Editing a nanobody against a peptidyl-prolyl isomerase

The target is a peptidyl-prolyl cis-trans isomerase from the PVC group of bacteria, a type of enzyme that speeds rotation about the peptide bond preceding proline. The binding site spans strands, helices and the loops between them, and mixes hydrophobic and polar side chains.

Target sequence: MDIRIVLKTSKGDIEATLFASKVPMTAANYLNLATKGFYDGLTFHRVIPDFMIQGGDPEGTGRGGPGYKFGDEFDPSLRHTKPGIFSMANSGPGTNGSQFFITHGPTIWLDGKHSVFGEVTKGMDVVNTISKGDKIVKIEILDSTTALFAAQSENLAKWNAVLKK

Starting nanobody sequence: QVQLQESGGGLVQAGGSLRLSCAVSGSDFSRLNMGWYRQAPGKQREFVASITTGGSTDYRDSVKGRFTISRDNAKNTVYLQMNSLKPEDTAVYYCNAVRLLSPYGLDIDRYWGQGTQVTVSS

Computed backbone of the complex, before any changes:
């Protein structure tokens, strides 16, 4: 079951759906970090006009992450074909952590290289106005994560051992 | 300095065809992901079609089956073949290039042409 969120930012709210049914590992990582407040107060440290906004680095530099990395999760139906795609930033195969980006428009050269895990359902105007330094205020989760977190319990145990809980 | 020069726009009757061209200079064309965008008066610029360096294509839903993007690397040119044109296709069409600055595609430069007018009369 896919999971709805509200990404509350310094420029307003972005409503999105995370594709937990098709990419459960990537969705579980994002939601686990969100429930622990990991993203609270982090910035969109990199914004490239007419391309994407990138955030989720606790160091705000592009070099940080949650202390662990995990593998890519590609579903052939989930592509970078429109504005508002949530996808994982990385530095090569299998280097996903906490950093993610939201597209301003189609970016299909990223297909098969970055794990798509969600889409904006409302608030593209907010996405389009976010500038470097704008903040993630809070991520509100609108649907239950119980089944997803149970299915991903082995991954969550490993990740949470690295996180301070 | 990547430079993009569009051509092939004009006035055409509904149901007609046009082929837009975009000649590219100032960079290795084979490393550019190319696209077409359009902007009608009073509206935001919108995506039309794209083609990657490897030849993968994508289209706005409203133009699928009518428009075809293609590239000729020997001529450093991208094309948009527009068939079955409708009045709602009236817009300035812009060529777009994306140069990848890293192998994983998150570091880019983006370049725009000056645009070419397409007007479809009913």
């Amino acid at each position: 079951m896919d999971i709805r969120i509200v990404l509350k930012t310094s420029k307003g709210d972005i409503e999105a759906t995370l594709f937990a049914s098709k990419v459960p590992m990537t969705a579980a990582n994002y939601l686990n970090l969100a429930t622990k407040g990991f993203y609270d107060g982090l910035t969109f440290h990199r914004v490239i006009p007419d391309f994407m906004i990138q955030g989720g680095d606790p160091e705000g530099t592009g070099r940080g992450g949650p202390g662990y990395k995990f593998g890519d999760e590609f579903d052939p139906s989930l592509r970078h074909t429109k504005p508002g795609i949530f996808s994982m930033a990385n530095s090569g195969p299998g280097t996903n952590g906490s950093q993610f980006f939201i597209t301003h428009g189609p970016t299909i050269w990223l297909d098969g290289k970055h794990s798509v895990f969600g889409e904006v359902t409302k608030g593209m105007d907010v996405v389009n106005t976010i500038s470097k330094g704008d903040k993630i205020v809070k991520i509100e989760i609108l649907d239950s994560t119980t089944a997803l977190f149970a299915a991903q319990s082995e991954n969550l145990a490993k990740w949470n051992a690295v996180l301070k809980k | 300095q990547v430079q993009l020069q569009e051509s092939g726009g004009g006035l055409v009757q509904a149901g007609g065809s046009l082929r837009l061209s975009c000649a590219v200079s100032g960079s290795d064309f084979s490393r550019l992901n190319m696209g077409w965008y359009r902007q009608a008066p009073g509206k935001q610029r919108e995506f039309v079609a794209s083609i990657t360096t490897g030849g993968s294509t994508d289209y706005r839903d409203s133009v699928k089956g009518r428009f075809t993007i293609s590239r000729d690397n020997a001529k450093n040119t991208v094309y948009l073949q527009m068939n079955s044109l409708k009045p709602e296709d009236t817009a300035v069409y812009y060529c777009n290039a994306v140069r990848l600055l890293s192998p994983y595609g998150l570091d880019i430069d983006r370049y725009w042409g000056q645009g070419t007018q397409v007007t479809v009369s009913s």

Residues are numbered sequentially along each chain, not by an antibody scheme. Every structure and binding effect described here is computed, not measured. Each step edits the binder and is compared with the baseline, the best design so far, which is initially the starting nanobody.

What does V98A/Y104N do in CDR3, where Val98 rests against target Trp109, and Tyr104 lies on target Ser91 and Gly92 while its backbone hydrogen-bonds to target His114? The variant is a far poorer predicted binder. It has no reliable pose from which to read contacts. Both edits shrink a contacting side chain and may remove useful packing, but their effects cannot be separated.

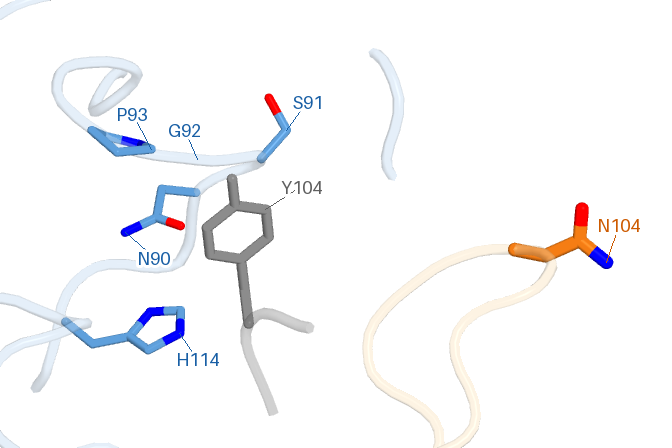
Y104N is overlaid on the baseline pose near target Ser91, Gly92 and His114, with the old side chain gray, the new one orange and target residues blue. Throughout, dashed lines are the polar contacts of just the one model drawn; the description keeps to bonds found in a majority of the models.

What if Y104R puts a long, positive side chain in place of the ring lying on target Ser91 and Gly92? This is expected to be a much weaker binder, and its placement is uncertain. In this sequence, a flexible arginine apparently cannot stand in for tyrosine.

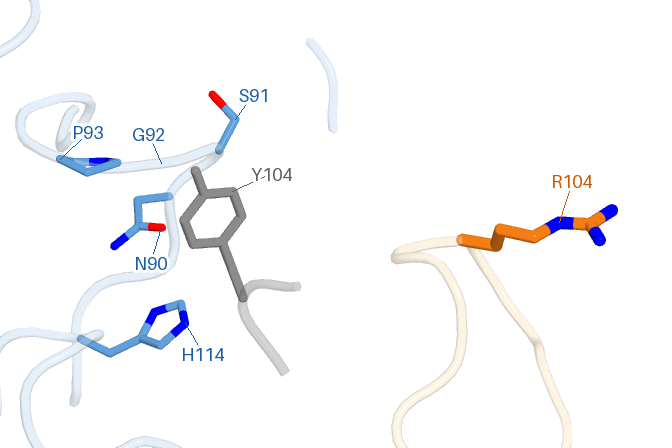
Y104R is overlaid on the baseline pose beside target Asn90, Ser91, Gly92 and His114.

How does Y104W/I108L fare, enlarging that same ring and reshaping CDR3's Ile108, which touches target Phe51 and Trp109? It is a much poorer predicted binder, with no dependable pose. Both edits preserve chemical character, so shape may be the difficulty, though either could be responsible.

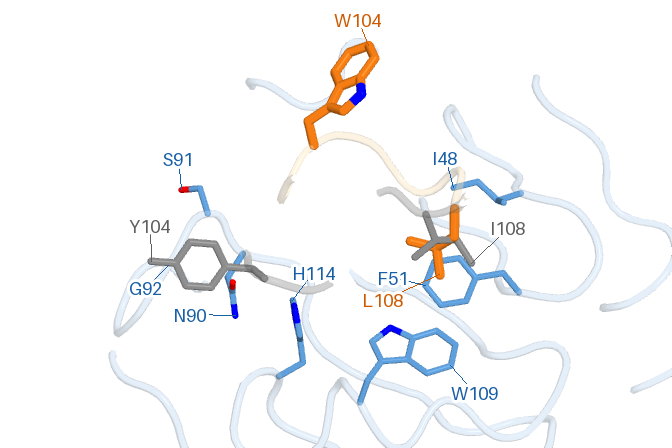
Y104W/I108L is overlaid on the baseline pose near target Phe51, Ser91, Gly92 and Trp109.

What comes of S50D/D107E, given that Ser50 in CDR2 only grazes target Ile108 and Asp107 in CDR3 forms a salt bridge with target Arg46? Predicted binding is about the same, so the baseline stays. Glu107 keeps the bridge, the binder's new Asp50 sits against target Ile108, and binder Asp58 gains contact with target Thr81. The extra contact may bring little because a carboxylate is a poor partner for a hydrophobic side chain.

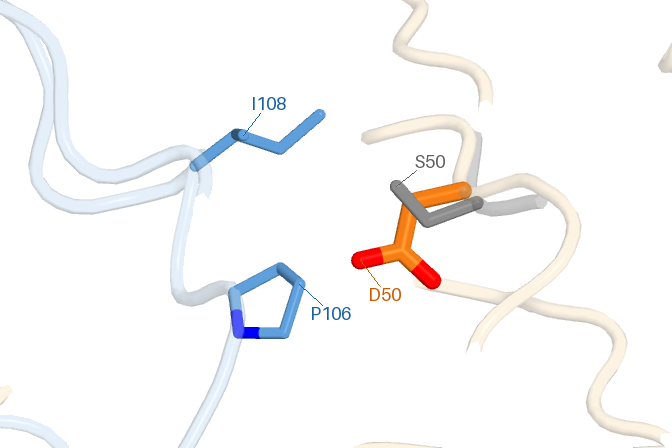
S50D is shown beside target Pro106 and Ile108.

What happens when V98Y replaces the small valine against target Trp109 with an aromatic ring? The design is expected to be a weaker binder. Tyr98 still meets the tryptophan, but Thr52 in the binder's CDR2 loses touch with target Ile108. The added bulk may nudge the neighboring loop off the surface.

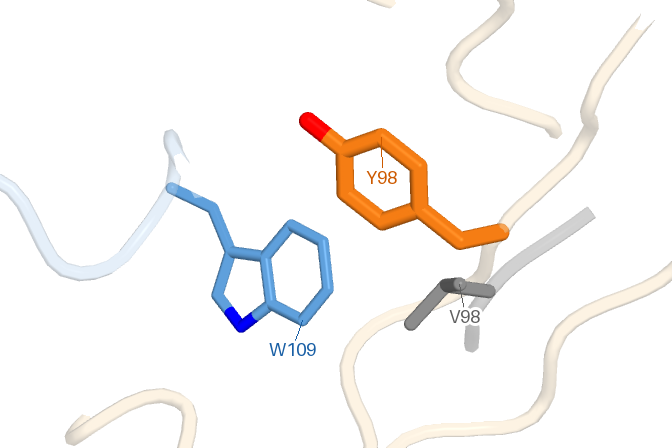
V98Y is shown against target Trp109.

What is the effect of Y104G, which removes the side chain lying on target Ser91 and Gly92? The result is a far poorer predicted binder with no trustworthy pose. Glycine gives up the packing and makes the loop more flexible, which could also unsettle the backbone bond to target His114.

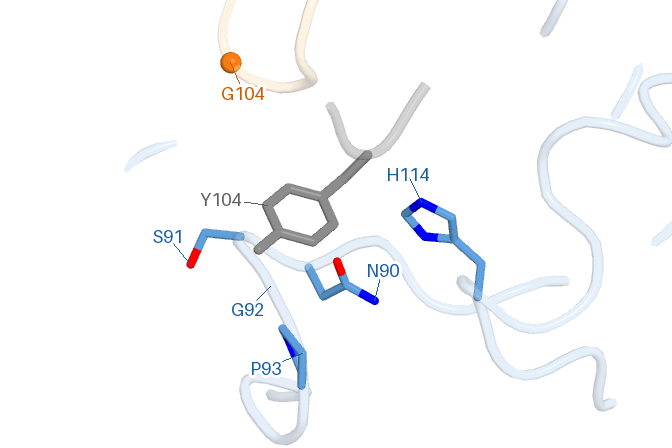
Y104G is overlaid on the baseline pose near target Ser91, Gly92 and His114.

How does the design respond to N33D in CDR1, where Asn33 just brushes target Trp109? It is expected to be a much weaker binder, and no convincing pose emerges. So light a contact does not explain so large an effect. One possibility is that a negative charge is costly to bury beside the tryptophan.

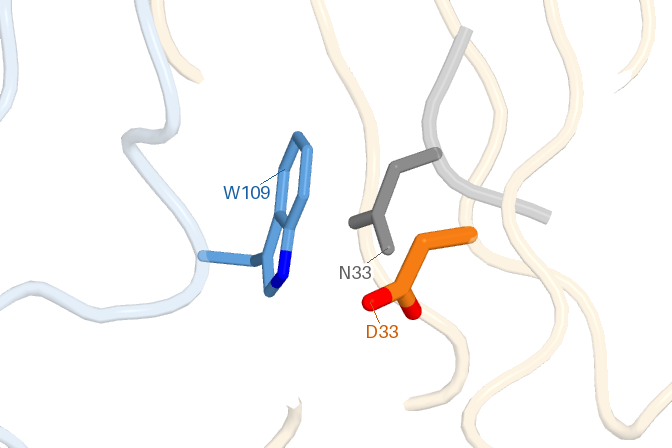
N33D is shown near target Trp109.

What does D107E do by itself, lengthening the acid that pairs with target Arg46? The variant is neither a better nor a poorer predicted binder, and the edit is not kept. The salt bridge persists, suggesting that the flexible arginine accommodates either length.

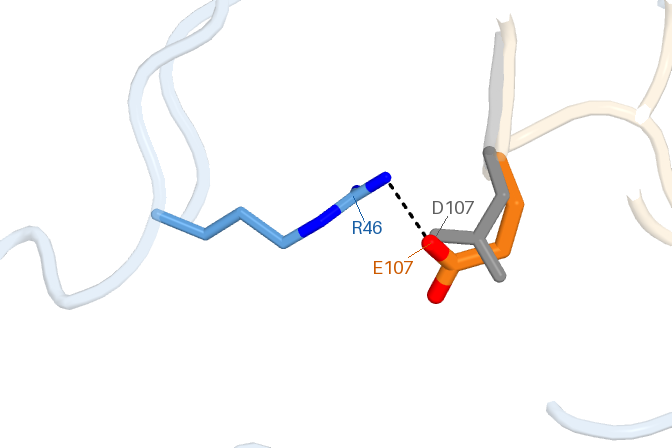
D107E is shown with target Arg46.

What follows from Y104R/R110M, which replaces both the tyrosine on target Ser91 and Gly92 and CDR3's Arg110, a hydrogen-bond donor to the backbone of target Asp50? This is a better predicted binder and becomes the baseline. Arg104 keeps the tyrosine's contacts, hydrogen-bonds to target Asn90, and lies along target Lys113 while bonding to its backbone. Met110 rests on target Asp50, and binder Asp58 loses contact with target Ile108.

Since Y104R alone is strongly disfavored, R110M makes the difference when Arg104 is present. Removing one positive charge may offset adding another in a loop that faces target Arg46 and Lys113. Whether R110M would help alone is untested.

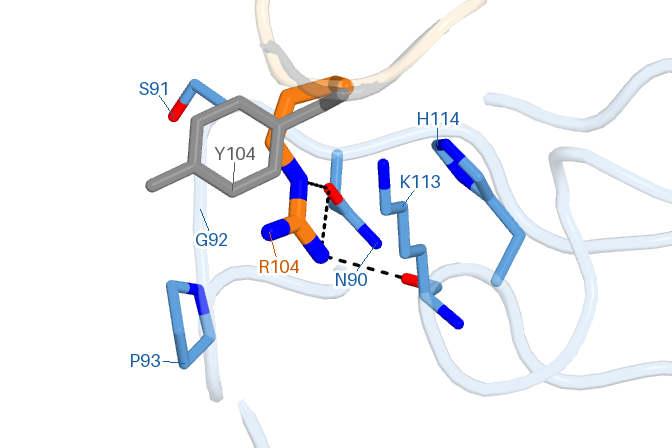
Y104R is shown among target Asn90, Ser91, Gly92, Lys113 and His114.

How does L100Y/L106E affect CDR3, where Leu100 touches target Trp109, and Leu106 sits among target Ala89, Phe101, Leu110 and His114 with its backbone bonded to target Arg46? The variant is expected to be a far weaker binder and lacks a reliable pose. Placing a charge in that largely hydrophobic pocket is a plausible cause, but Tyr100 may contribute too.

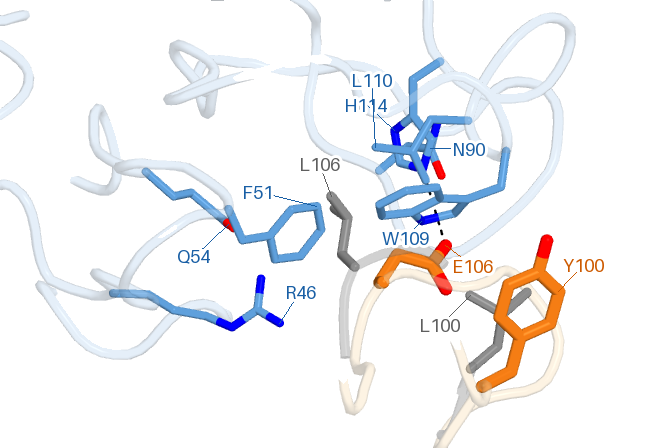
L100Y/L106E is shown near target Arg46, Phe51, Trp109, Leu110 and His114.

What about L106Y, which offers the leucine's pocket an aromatic ring? It makes a much poorer predicted binder, again without a dependable pose. Tyrosine is longer, more rigid and polar at its tip, and may not fit the space that leucine fills.

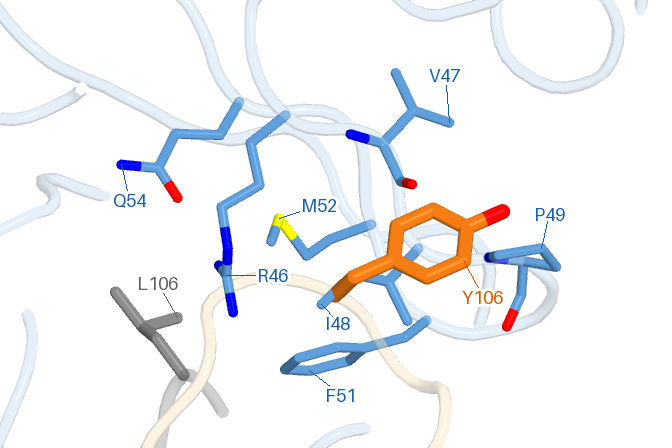
L106Y is overlaid on the baseline pose near target Arg46, Phe51, Met52 and Gln54.

What does D58E change in CDR2, where Asp58 forms a salt bridge with target Arg79 in the current baseline? The design is expected to be a stronger binder, and it becomes the new baseline. Glu58 holds the bridge and also lies against target Thr81 and Ile108. Its extra methylene probably supplies the reach to cover that surface.

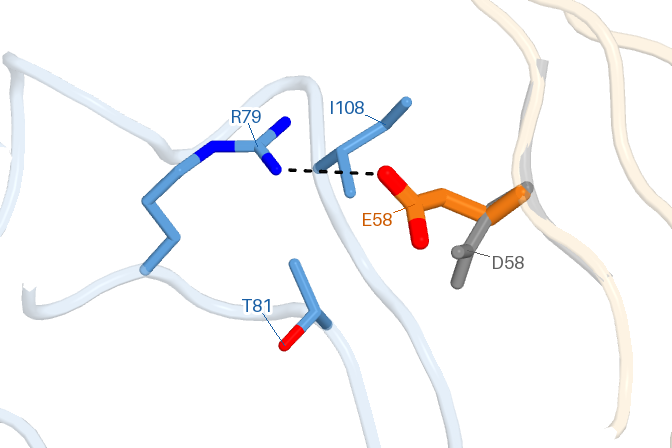
D58E is shown near target Arg79, Thr81 and Ile108, with the old binder overlaid on the new pose.

Where does R31K lead, given that Arg31 in CDR1 has no lasting contact with the target? Predicted binding is essentially unchanged, and the baseline stands. Lys31 makes no consistent contact either, as one might expect of a swap that preserves charge outside the interface.

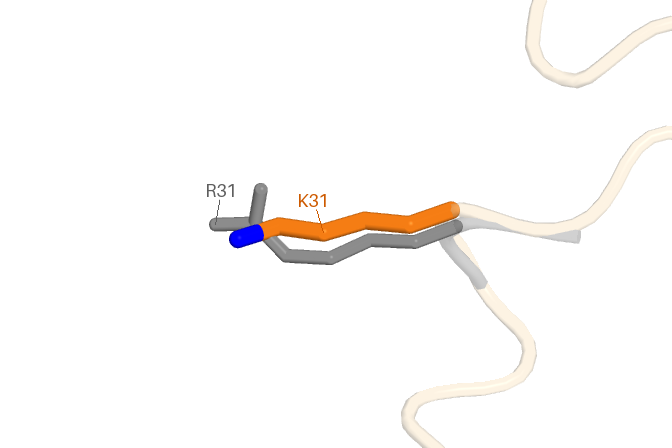
R31K is shown with no target residue close enough to draw.

What happens with E58L/R104I, when Glu58 pairs with target Arg79 and touches Thr81 and Ile108, and Arg104 contacts target Asn90, Gly92, Lys113 and His114? The variant is a better predicted binder, and both edits pass into the baseline. Leu58 gives up the salt bridge but covers target Thr81, Pro106 and Ile108. Ile104 loses the arginine's side-chain hydrogen bonds, rests on target Ser91 and keeps the backbone bond to target His114.

Leucine plausibly suits that mostly nonpolar patch, while isoleucine may steady the loop. Neither edit can take the credit alone, but these polar side-chain contacts are evidently dispensable in this combination.

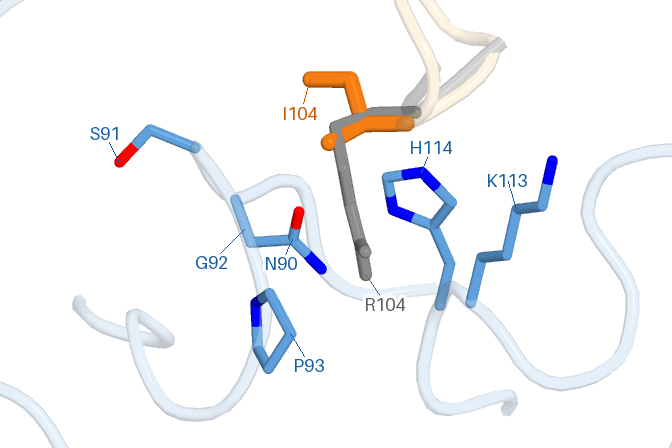
R104I is shown near target Asn90, Ser91, Lys113 and His114.

How does L106S fare, putting a small polar residue where leucine now touches target Phe51, Ala89, Phe101, Leu110 and His114? It is expected to be a weaker binder. Ser106 retains the backbone bond to target Arg46 but none of the packing, which suggests that filling the pocket matters beyond that bond.

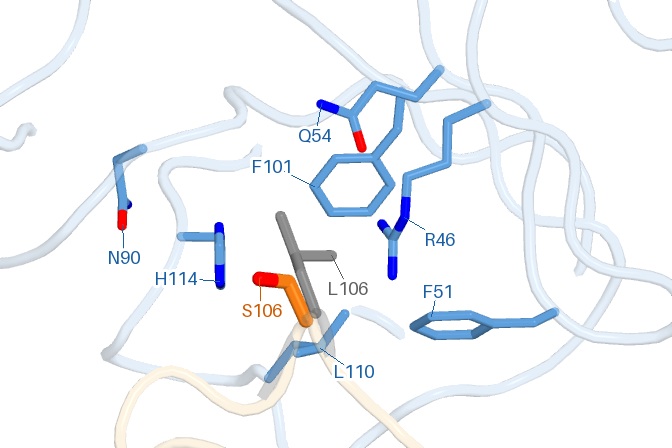
L106S is shown among target Arg46, Phe51, Phe101, Leu110 and His114.

What results from N33R/L106F, which enlarges both Asn33, now resting on target Trp109, and the leucine in the pocket? The pair gives a poorer predicted binder. Arg33 still touches the tryptophan, and Phe106 keeps the leucine's contacts while reaching target Met52 and Gln54. Binder Gln44 meets target Asn128, but in CDR2, Thr52 comes away from target Ile108 and Leu58 from target Thr81. Either larger side chain might tilt the binder, gaining contact in one place at the expense of another.

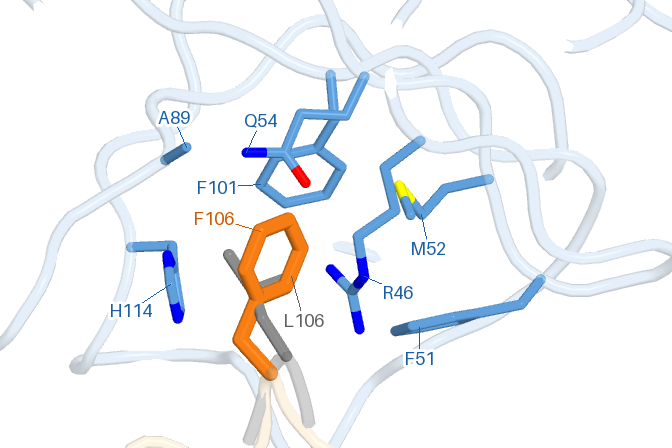
L106F is shown among target Phe51, Met52, Gln54, Phe101 and His114.

What does L106Y do to the same pocket-filling leucine in the present baseline? This design is expected to be a weaker binder, though here it has an interpretable pose. Tyr106 keeps the backbone bond to target Arg46 and gains a hydrogen bond to the backbone of target Asn90, but loses contact with target Leu110. The new bond apparently does not make up for a less suitable shape.

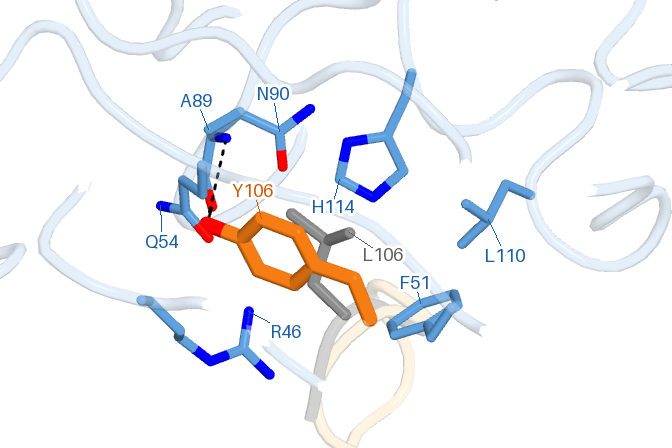
L106Y is shown among target Arg46, Phe51, Asn90, Leu110 and His114.

How does V98L turn out, adding one carbon to the valine against target Trp109? It is a poorer predicted binder and is set aside. Leu98 still touches the tryptophan, and binder Gln44 gains a hydrogen bond to target Asn128, so the contacts do not explain the decline. Taken with V98Y, it suggests limited room at this position.

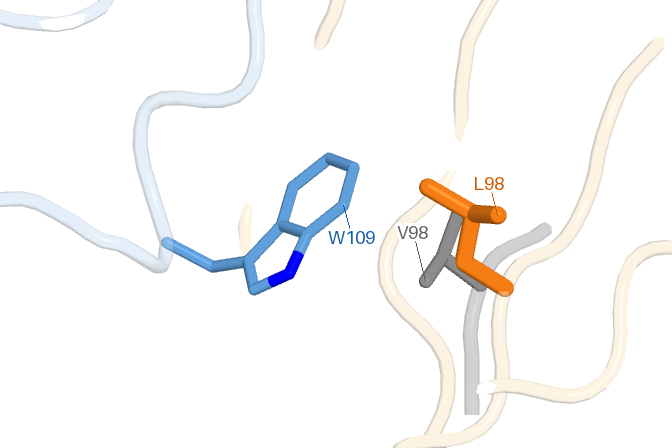
V98L is shown against target Trp109.

The best design overall is the baseline reached with E58L/R104I, which differs from the start by D58L/Y104I/R110M. It is a far better predicted binder than the starting nanobody, and its interface is modelled with confidence.

Final nanobody sequence: QVQLQESGGGLVQAGGSLRLSCAVSGSDFSRLNMGWYRQAPGKQREFVASITTGGSTLYRDSVKGRFTISRDNAKNTVYLQMNSLKPEDTAVYYCNAVRLLSPIGLDIDMYWGQGTQVTVSS

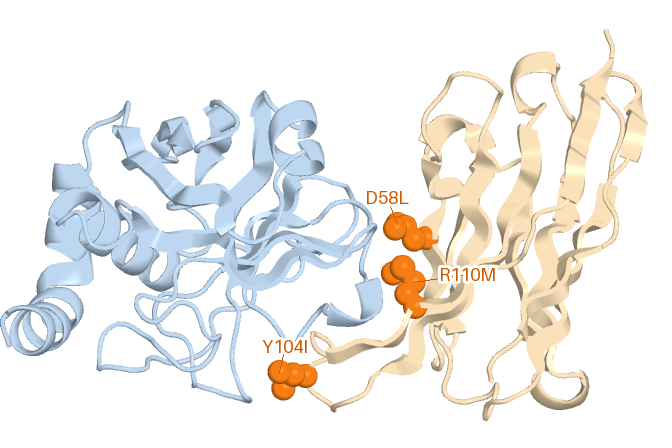
The final complex shows the target in pale blue, the binder in pale orange and the side chains that differ from the start as orange spheres.

Against this target, the predictions favor a CDR3 that seats Leu106 in the pocket formed by target Phe51, Ala89, Phe101, Leu110 and His114. Serine and tyrosine are disfavored there, as are the paired edits containing glutamate or phenylalanine. Backbone hydrogen bonds from binder residues 103 to 106 hold this stretch to target Lys113, His114, Trp109 and Arg46. Around target Trp109, the preferred set is the binder's neutral Asn33, compact Val98 and aliphatic Leu100 and Ile108. Extra bulk at 98 and a negative charge at 33 are best avoided.

The predictions also favor a CDR2 side chain at 58 long enough to reach target Thr81 and Ile108, with binder Thr52 and Phe47 covering target Ile108 and Pro106. Glutamate serves at 58, and leucine does in the best design, alongside Ile104. Position 104 depends on context: every variant replacing its tyrosine is disfavored while binder Arg110 remains, yet arginine and isoleucine both appear in favored designs with Met110. That methionine lies on target Asp50, which also meets the framework's Arg45 and Trp112, while aspartate and glutamate look interchangeable at binder position 107. Overall, the predictions favor well-sized nonpolar side chains around a backbone-anchored loop over added bulk or extra polar contacts.